# Two helices on a phage tail assembly protein: what the modelled interface rewards

## The target and its site

The target is a phage tail assembly protein from Burkholderiaceae, possibly one domain of a longer chain. Proteins of this class help build the tail that a bacteriophage uses to deliver its DNA.

Target sequence: MTHSNPDTTPSTDPTATNRQADPFQPFCTLELCLPIEVNGEPVQSLTVRRPTVRDNILAVKAGKAQNMVPAEEDLQLFAGLTGLTPPQLMQLDMADFLALQEIYANFLKRPPKS

The binder is a 65-residue minibinder that meets the target with two helices.

Starting binder sequence: SEERKKALMKEKKDDYKDIKKRLKKKMKSLKKAGLGTKEVMEQYKSIMARYKRFFKSAMARIRAQ

Co-folded model of the target and the binder:
């Protein structure tokens, strides 16, 4: 054993995953309290992309076109951020839905200084 | 405990103030650049309104702990 690198790789560093060209993570992984079904398969985590103004425009337009209540418009937005459909997201446990709201809120924060 | 609850609530309130300030600053910047159409301003207002709903929900959950 020649080293203290059993795995690999000088280029791999778990603590450095946030050190790409953008210091912000472009997504967040949500581990679900209860799995949902997507295309016949159980899903136990969601990848949630950072929202853009375009994401908001699309959700608001959908909401106006169909006279949606606020929760339905939120599902349109979250569908765009997760790559799922609103009916698929309607399966979420309420704790998981509230976690999505917190993820969205956290993406609106300013990057930490330094 | 009540101290932990107060700390969580303060953190959420500080985040809310910062995000509101930043969104309002962005709206002013767009107006100054001539890009602040009614439609654009309504989008930023809708973002603030959604965030406010989520903030109120989070605060209510913290208070109920």
């Amino acid at each position: 054993m020649t080293h203290s690198n059993p795995d690999t790789t000088p280029s791999t560093d778990p603590t450095a995953t946030n050190r790409q060209a953008d210091p912000f993570q472009p997504f967040c992984t949500l581990e679900l309290c209860l799995p949902i079904e997507v295309n016949g398969e159980p899903v136990q985590s969601l990848t949630v992309r950072r929202p853009t103004v375009r994401d908001n425009i699309l959700a608001v337009k959908a909401g106006k076109a169909q006279n949606m209540v606020p929760a339905e418009e939120d599902l349109q937005l979250f569908a765009g951020l997760t790559g799922l459909t609103p009916p698929q997201l309607m399966q979420l446990d309420m704790a998981d839905f509230l976690a999505l709201q917190e993820i969205y809120a956290n993406f609106l924060k300013r990057p930490p200084k330094s | 405990s009540e101290e932990r609850k107060k700390a969580l609530m303060k953190e959420k309130k500080d985040d809310y103030k910062d995000i509101k300030k930043r969104l309002k600053k962005k709206m002013k910047s767009l107006k100054k650049a001539g890009l602040g159409t009614k439609e654009v301003m309504e989008q930023y207002k809708s973002i603030m309104a959604r965030y406010k709903r989520f903030f109120k929900s989070a605060m209510a959950r913290i208070r109920a702990q």

The site lies mostly on target helices and mixes several kinds of chemistry. Target Val53, Ile57, Leu77, Phe78, Leu98 and Leu108 offer nonpolar surface, with Tyr104 among them. Target Glu73, Asp74 and Glu102 are acidic, target Lys61, Lys64, Lys109 and Arg110 are basic, and target Asn56 is a polar residue that can hydrogen-bond. Every structure and every change in binding described here was computed; nothing was measured.

## Helix 2 over the acidic and aromatic patch

The first variant carried two mutations in binder helix 2, p.Arg50Tyr and p.Arg61His. Arg50 had hydrogen-bonded to target Asn56, formed salt bridges with target Glu73 and Asp74, and packed against Leu77 and Tyr104. Arg61 had packed on target Leu98 and paired with Glu102. The modelled interface deteriorated sharply, and the starting design remained the running best. The model gave no reliable placement for the new side chains, so their contacts cannot be read. Both mutations removed an arginine facing acidic residues, which may have contributed, but their effects cannot be separated.

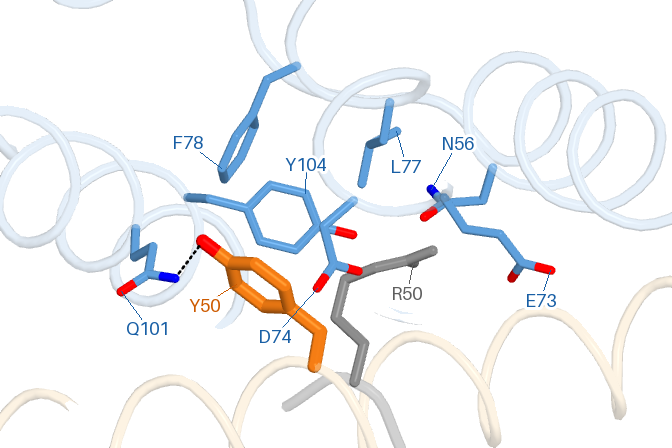
Close-up of p.Arg50Tyr, with the old side chain in gray, the new one in orange and target residues, including Glu73, Asp74 and Tyr104, in blue. Each close-up shows one of several predicted models, with close polar atoms joined by dashes; only those that persist from model to model count as bonds in the text.

Next came p.Phe54Gln. Phe54, on binder helix 2, had packed against target Asp74, Phe78, Gln101 and Tyr104. With glutamine there, the modelled interface again deteriorated sharply and the mutation was dropped. The pose was too uncertain to show what glutamine touched; the likely cost was the loss of a large nonpolar ring.

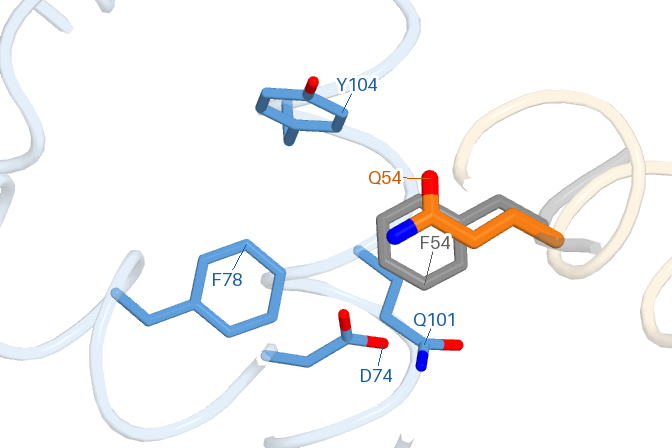
Close-up of p.Phe54Gln with target Asp74, Phe78, Gln101 and Tyr104.

The same phenylalanine was then replaced by a smaller nonpolar residue, p.Phe54Val. This variant also fell far below the running best, which stayed unchanged. Valine packed only on target Gln101, although binder Arg50 gained packing on Asp74. Valine is probably too small to fill the space the ring had occupied.

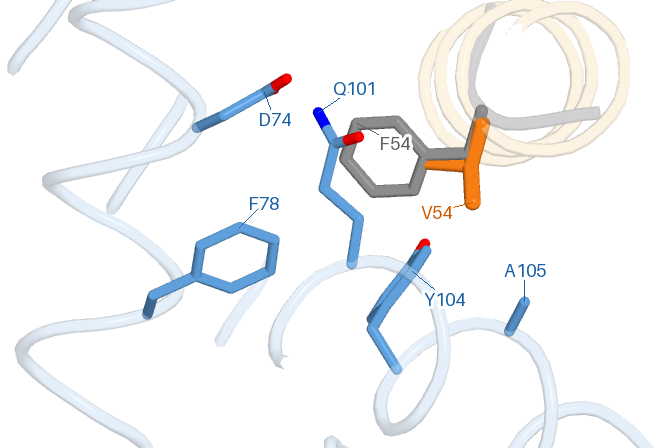
Close-up of p.Phe54Val with target Asp74, Phe78, Gln101, Tyr104 and Ala105.

## Around target Asn56, and the far ends of the helices

The mutation p.Ser46Phe changed a small polar residue on binder helix 2 that had hydrogen-bonded to target Asn56. The modelled interface deteriorated sharply, and Ser46 was kept. Phenylalanine packed on target Val60, but the hydrogen bond to Asn56 was gone. That loss, together with the bulk of the ring, is a plausible cause.

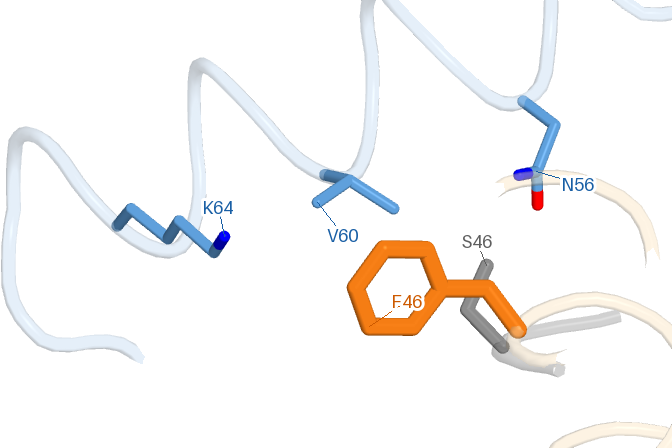
Close-up of p.Ser46Phe with target Asn56, Val60 and Lys64.

Another variant combined p.Asp15Asn on binder helix 1 with p.Arg61Gln on helix 2. Asp15 had packed on target Lys109 and formed a salt bridge with it; Arg61 had packed on Leu98 and paired with Glu102. There was a plain deterioration in the modelled interface, so neither mutation was carried forward. Both new side chains kept their packing but lost their salt bridges. Losing charge pairing is the likely reason, though the share of each mutation is unknown.

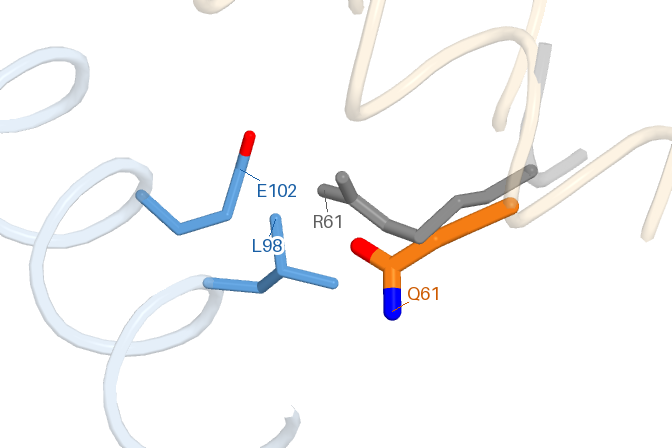
Close-up of p.Arg61Gln with target Leu98 and Glu102.

With p.Gln43Asn, one amide side chain replaced another, shorter one. On binder helix 2, Gln43 had hydrogen-bonded to target Asn56 through both its side chain and its backbone, and had packed on Ile57. The modelled interface improved, and this variant became the running best. Asparagine kept all of those contacts, while binder Glu39 gained a salt bridge with target Lys61. The shorter amide may simply fit better here, and the new charge pair may also have helped.

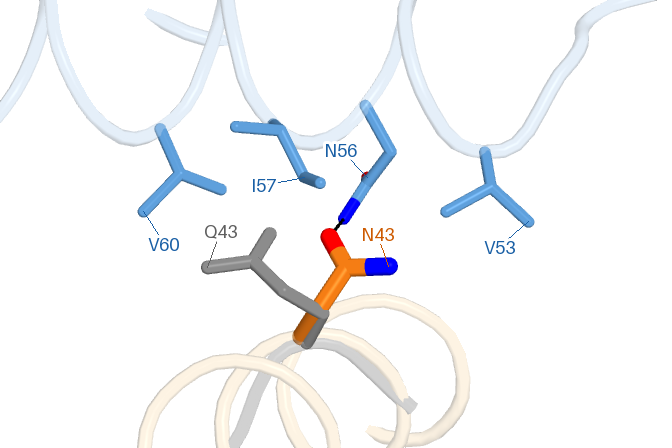
Close-up of p.Gln43Asn with target Val53, Asn56, Ile57 and Val60.

## Phe54 again, and the outer face of helix 1

Built on that new running best, p.Phe54Ser put a small hydroxyl residue where the phenylalanine had packed on target Asp74, Phe78, Gln101 and Tyr104. A sharp deterioration followed, and Phe54 stayed. Serine hydrogen-bonded to the backbone of target Gln101 and packed on that residue, but the other ring contacts were lost. Contacts elsewhere shifted too, with binder Arg61 leaving Leu98. One hydrogen bond probably could not replace so much nonpolar packing.

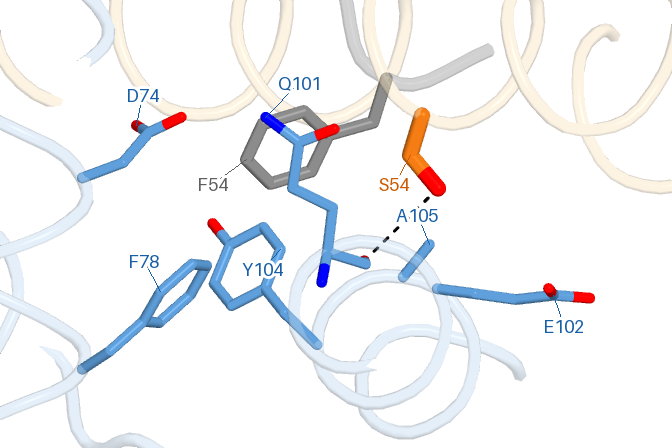
Close-up of p.Phe54Ser with target Asp74, Phe78, Gln101, Glu102, Tyr104 and Ala105.

The mutation p.Asp18Glu lengthened an acidic side chain on binder helix 1 that had no steady contact with the target. The modelled interface was essentially unchanged, and the running best stood. Glutamate made no steady contact either, which fits the flat result.

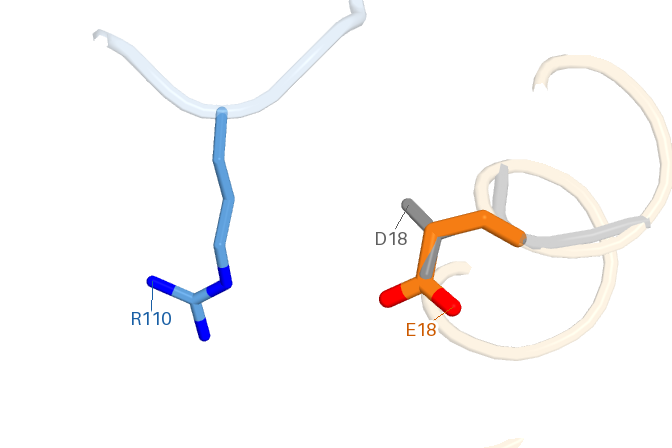
Close-up of p.Asp18Glu with target Arg110.

Two helix 1 mutations then came together, p.Ile19Thr and p.Lys26Glu. Ile19 had packed on target Leu108 and Lys109, while Lys26 had touched nothing steadily. The prediction barely moved, so the running best was retained. Threonine kept both of isoleucine's contacts, and Glu26 made none. Binder Ile47 gained packing on Leu108, whereas the Glu39 salt bridge and the Asn43 backbone hydrogen bond were lost. These gains and losses may have offset one another.

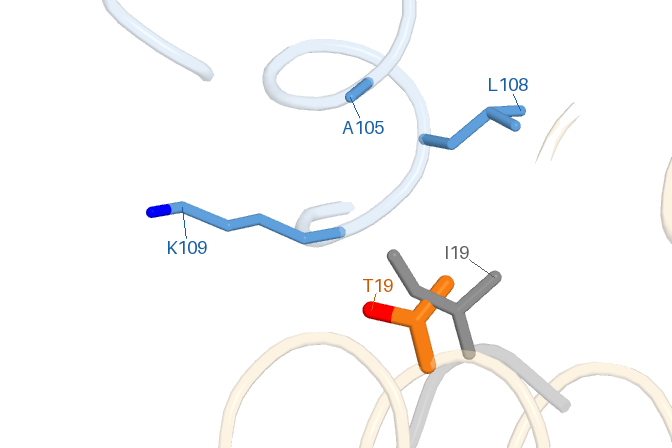
Close-up of p.Ile19Thr with target Ala105, Leu108 and Lys109.

## Charged and polar contacts along both helices

In the next variant, p.Asp15Ser removed the acid that paired with target Lys109, and p.Ala58Arg enlarged a helix 2 residue that had only grazed target Glu102. The modelled interface plainly deteriorated, and both mutations were set aside. Ser15 had little contact with Lys109, and binder Lys12 now sat near that lysine, like charge facing like. Arg58 did pack on Glu102. The lost charge pair at Asp15 is the likelier cause, but the two mutations were not tested apart.

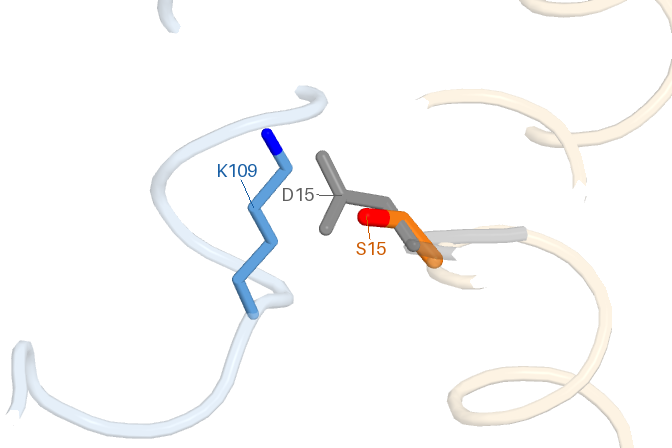
Close-up of p.Asp15Ser with target Lys109.

A further pair joined p.Arg22Gln on helix 1 to p.Asn43Glu on helix 2. The side chain of Arg22 had hydrogen-bonded to the backbone of target Leu108; Asn43 had held Asn56 through side chain and backbone and packed on Ile57. The result was a sharp deterioration, with no change to the running best. Gln22 had no steady contact. Glu43 still packed on Ile57 and gained a salt bridge with target Lys61, but its hydrogen bonds to Asn56 disappeared, as did that of binder Ser46. Losing this polar network may have outweighed the new charge pair.

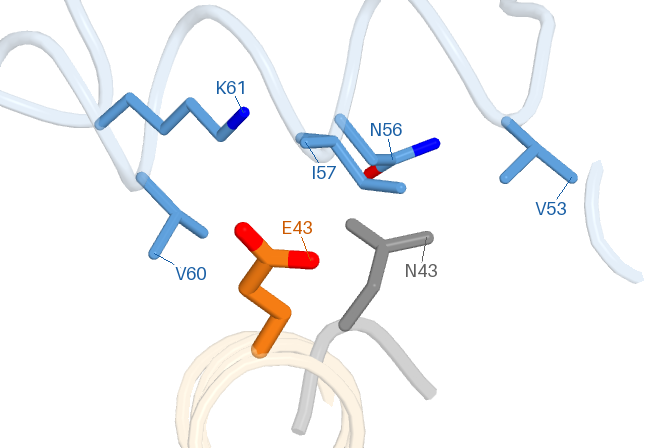
Close-up of p.Asn43Glu with target Val53, Asn56, Ile57, Val60 and Lys61.

The mutation p.Phe54His exchanged the phenylalanine, still packed on target Asp74, Phe78, Gln101 and Tyr104, for a smaller, more polar aromatic ring. The modelled interface deteriorated sharply, and Phe54 was retained. Histidine hydrogen-bonded to Asp74 and packed on Gln101 and Tyr104, but no longer reached Phe78. Aromaticity alone was apparently not enough; size and nonpolar character seem to matter as well.

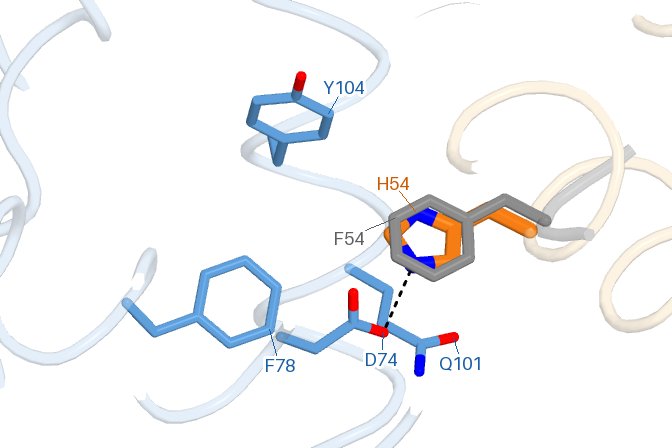
Close-up of p.Phe54His with target Asp74, Phe78, Gln101 and Tyr104.

## Position 47, between Asn56 and Leu108

Two helix 2 mutations followed, p.Ile47Lys and p.Arg61Phe. Ile47 had packed on target Asn56, while Arg61 had packed on Leu98 and paired with Glu102. This variant was predicted to be far worse, and it was not adopted. Lys47 made only slight contact with target Tyr104, and Phe61 kept Leu98 but not the salt bridge. Contacts from binder Arg22, Glu39 and Asn43 were also lost. A charged chain replacing a nonpolar one at position 47 may have contributed, but the pair cannot be untangled.

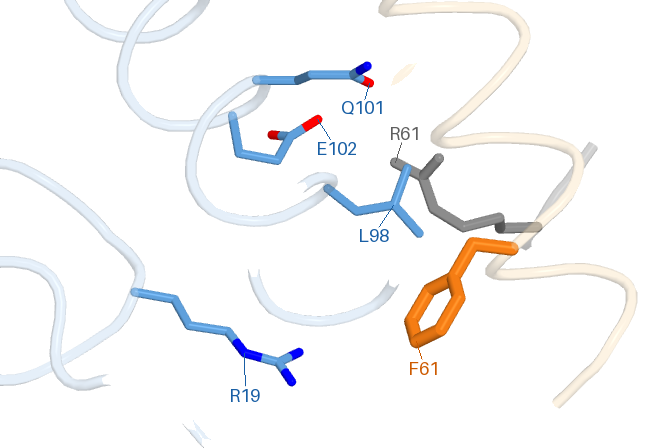
Close-up of p.Arg61Phe with target Arg19, Leu98, Gln101 and Glu102.

Next, p.Lys12Ser on helix 1 was paired with p.Ile47Val on helix 2. Lys12 had formed a salt bridge with target Glu102, and Ile47 had packed on Asn56. The modelled interface held level, leaving the running best in place. Ser12 had no steady contact, while Val47 kept the packing on Asn56. Binder Glu42 gained a salt bridge with target Lys64, which may have made up for the one lost at position 12.

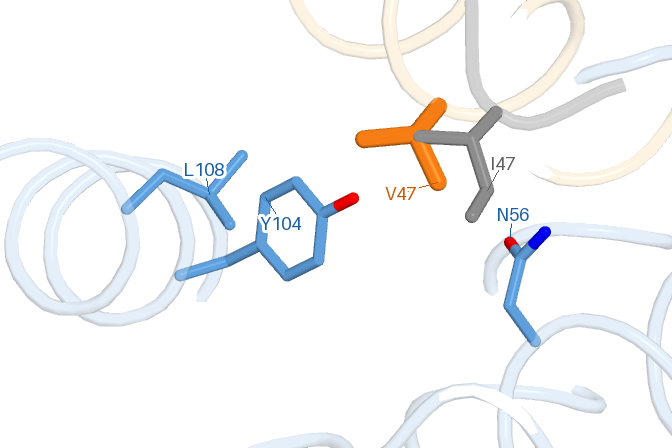
Close-up of p.Ile47Val with target Asn56, Tyr104 and Leu108.

The mutation p.Ile19Thr then returned, this time with p.Ile47Thr. Ile19 had packed on target Leu108 and Lys109, and Ile47 on Asn56. The modelled interface improved, and the double variant became the running best. Thr19 kept Leu108 only. Thr47 hydrogen-bonded to Asn56 and packed on Leu108, while binder Asn43 gained Val53 and Glu39 gained Ile57. Threonine's mix of hydroxyl and methyl groups suits a spot between a polar and a nonpolar residue, so position 47 is a plausible source of the gain, though this was not isolated.

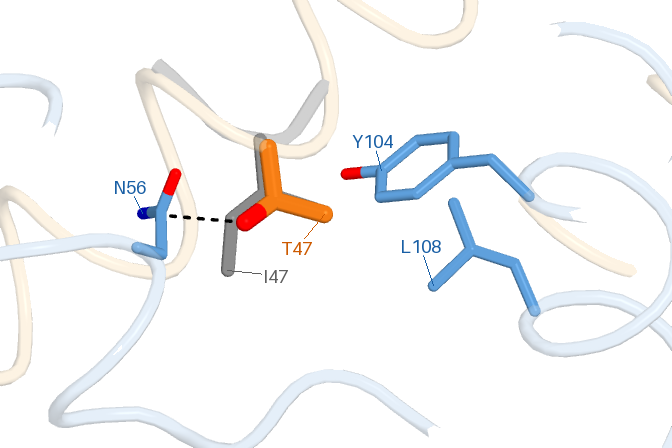
Close-up of p.Ile47Thr with target Asn56, Tyr104 and Leu108.

## The edges of the interface, and its center

On this new running best, p.Lys26Glu was made alone, reversing the charge of a helix 1 residue with no steady target contact. No meaningful change was predicted, and Lys26 stayed. Glu26 also remained without a steady contact, in keeping with a position outside the working interface.

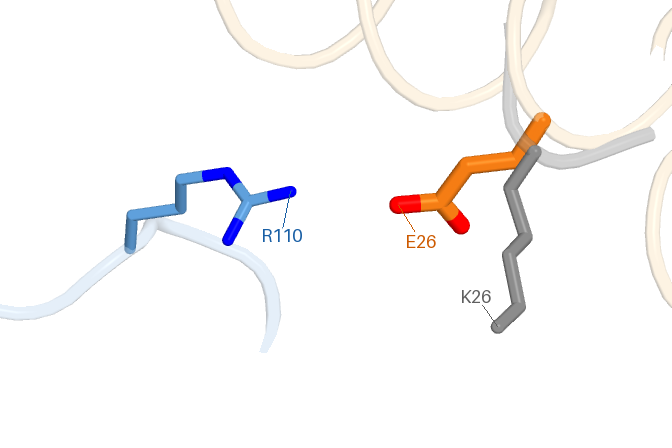
Close-up of p.Lys26Glu with target Arg110.

The variant with p.Lys25Ser and p.Ser57Ala altered one residue on each helix. Lys25 had no steady contact, and Ser57 only brushed target Leu98 and Gln101. The modelled interface was again about the same, so the running best was kept. Ser25 touched nothing steadily, and Ala57 kept the same light contacts, so little had changed at the surface.

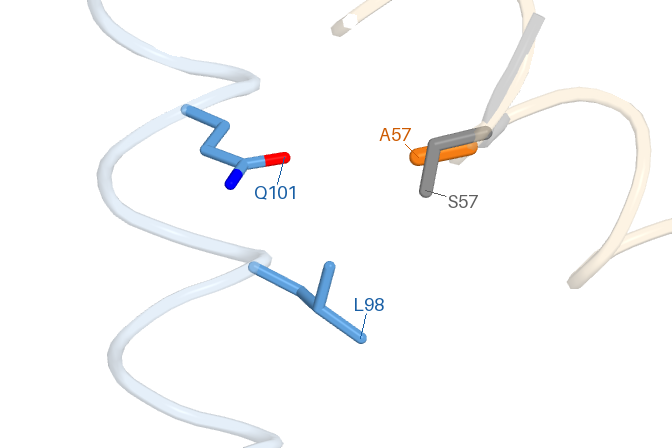
Close-up of p.Ser57Ala with target Leu98 and Gln101.

With p.Phe54Arg, a long charged side chain took the place of the ring packed on target Asp74, Phe78, Gln101 and Tyr104. The modelled interface deteriorated sharply, and the mutation was rejected. Arginine packed on Gln101 and Ala105 and formed a salt bridge with Glu102, yet it lost Phe78 and Tyr104. The new charge pair probably could not repay the lost nonpolar packing.

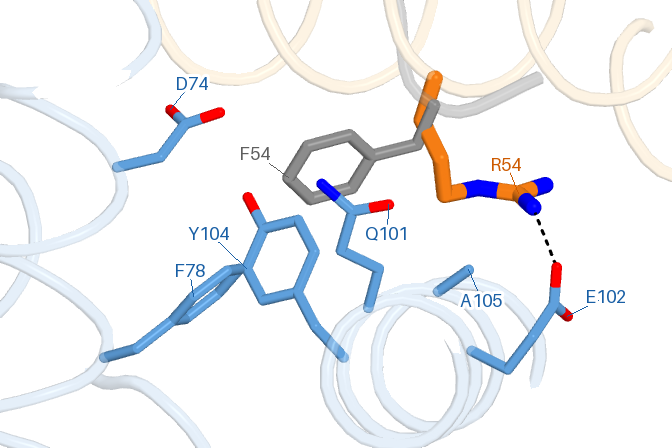
Close-up of p.Phe54Arg with target Asp74, Phe78, Gln101, Glu102, Tyr104 and Ala105.

Finally, p.Arg22Gln was made alone. Arg22 had hydrogen-bonded to the backbone of target Leu108 and packed on Pro111. The prediction stayed level, and Arg22 was kept. Gln22 packed on target Arg110 instead, which may have offset the lost contacts.

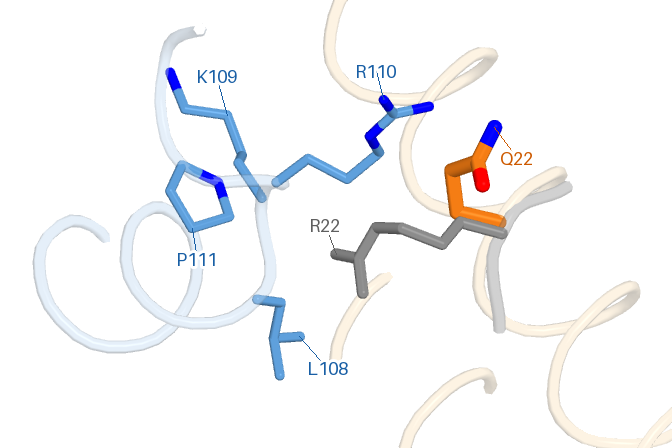
Close-up of p.Arg22Gln with target Leu108, Lys109, Arg110 and Pro111.

## The assembled interface and what this target wants

The overall best was the variant that introduced Thr19 and Thr47 on top of Asn43. It differs from the starting design at those three positions, and its predicted interface is confident.

Final binder sequence: SEERKKALMKEKKDDYKDTKKRLKKKMKSLKKAGLGTKEVMENYKSTMARYKRFFKSAMARIRAQ

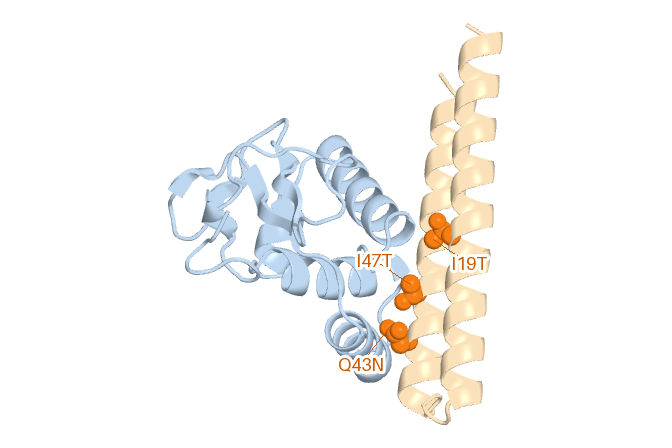
The whole final complex, with the target in pale blue, the binder in pale orange and the side chains that differ from the start as orange spheres.

The clearest lesson concerns binder position 54. The predictions favor phenylalanine, a large nonpolar ring set among target Asp74, Phe78, Gln101 and Tyr104. Glutamine, valine, serine, histidine and arginine were all far worse, even when they gained a hydrogen bond or salt bridge.

Around target Asn56, the predictions favor compact polar side chains. Asparagine did better than glutamine at position 43, and serine far better than phenylalanine at position 46. Glutamate at position 43 is best avoided: it appeared only alongside p.Arg22Gln, but that mutation alone was later neutral, albeit in a slightly different background. At position 47, threonine looks favorable and valine tolerable, while lysine is suspect; each was tested only with a partner mutation.

Charge should complement the target. The predictions favor an acid at position 15 facing target Lys109, and arginines at positions 50 and 61 near the acidic residues and Leu98. Every variant that changed these positions did worse, but always with a second mutation present, so their individual weights remain uncertain. Lys12 appears less critical, since its loss was tolerated alongside p.Ile47Val.

Positions 18, 25, 26 and 57 had little or no target contact, and the changes tried there made little difference. They are better places to adjust other properties than to seek stronger predicted binding.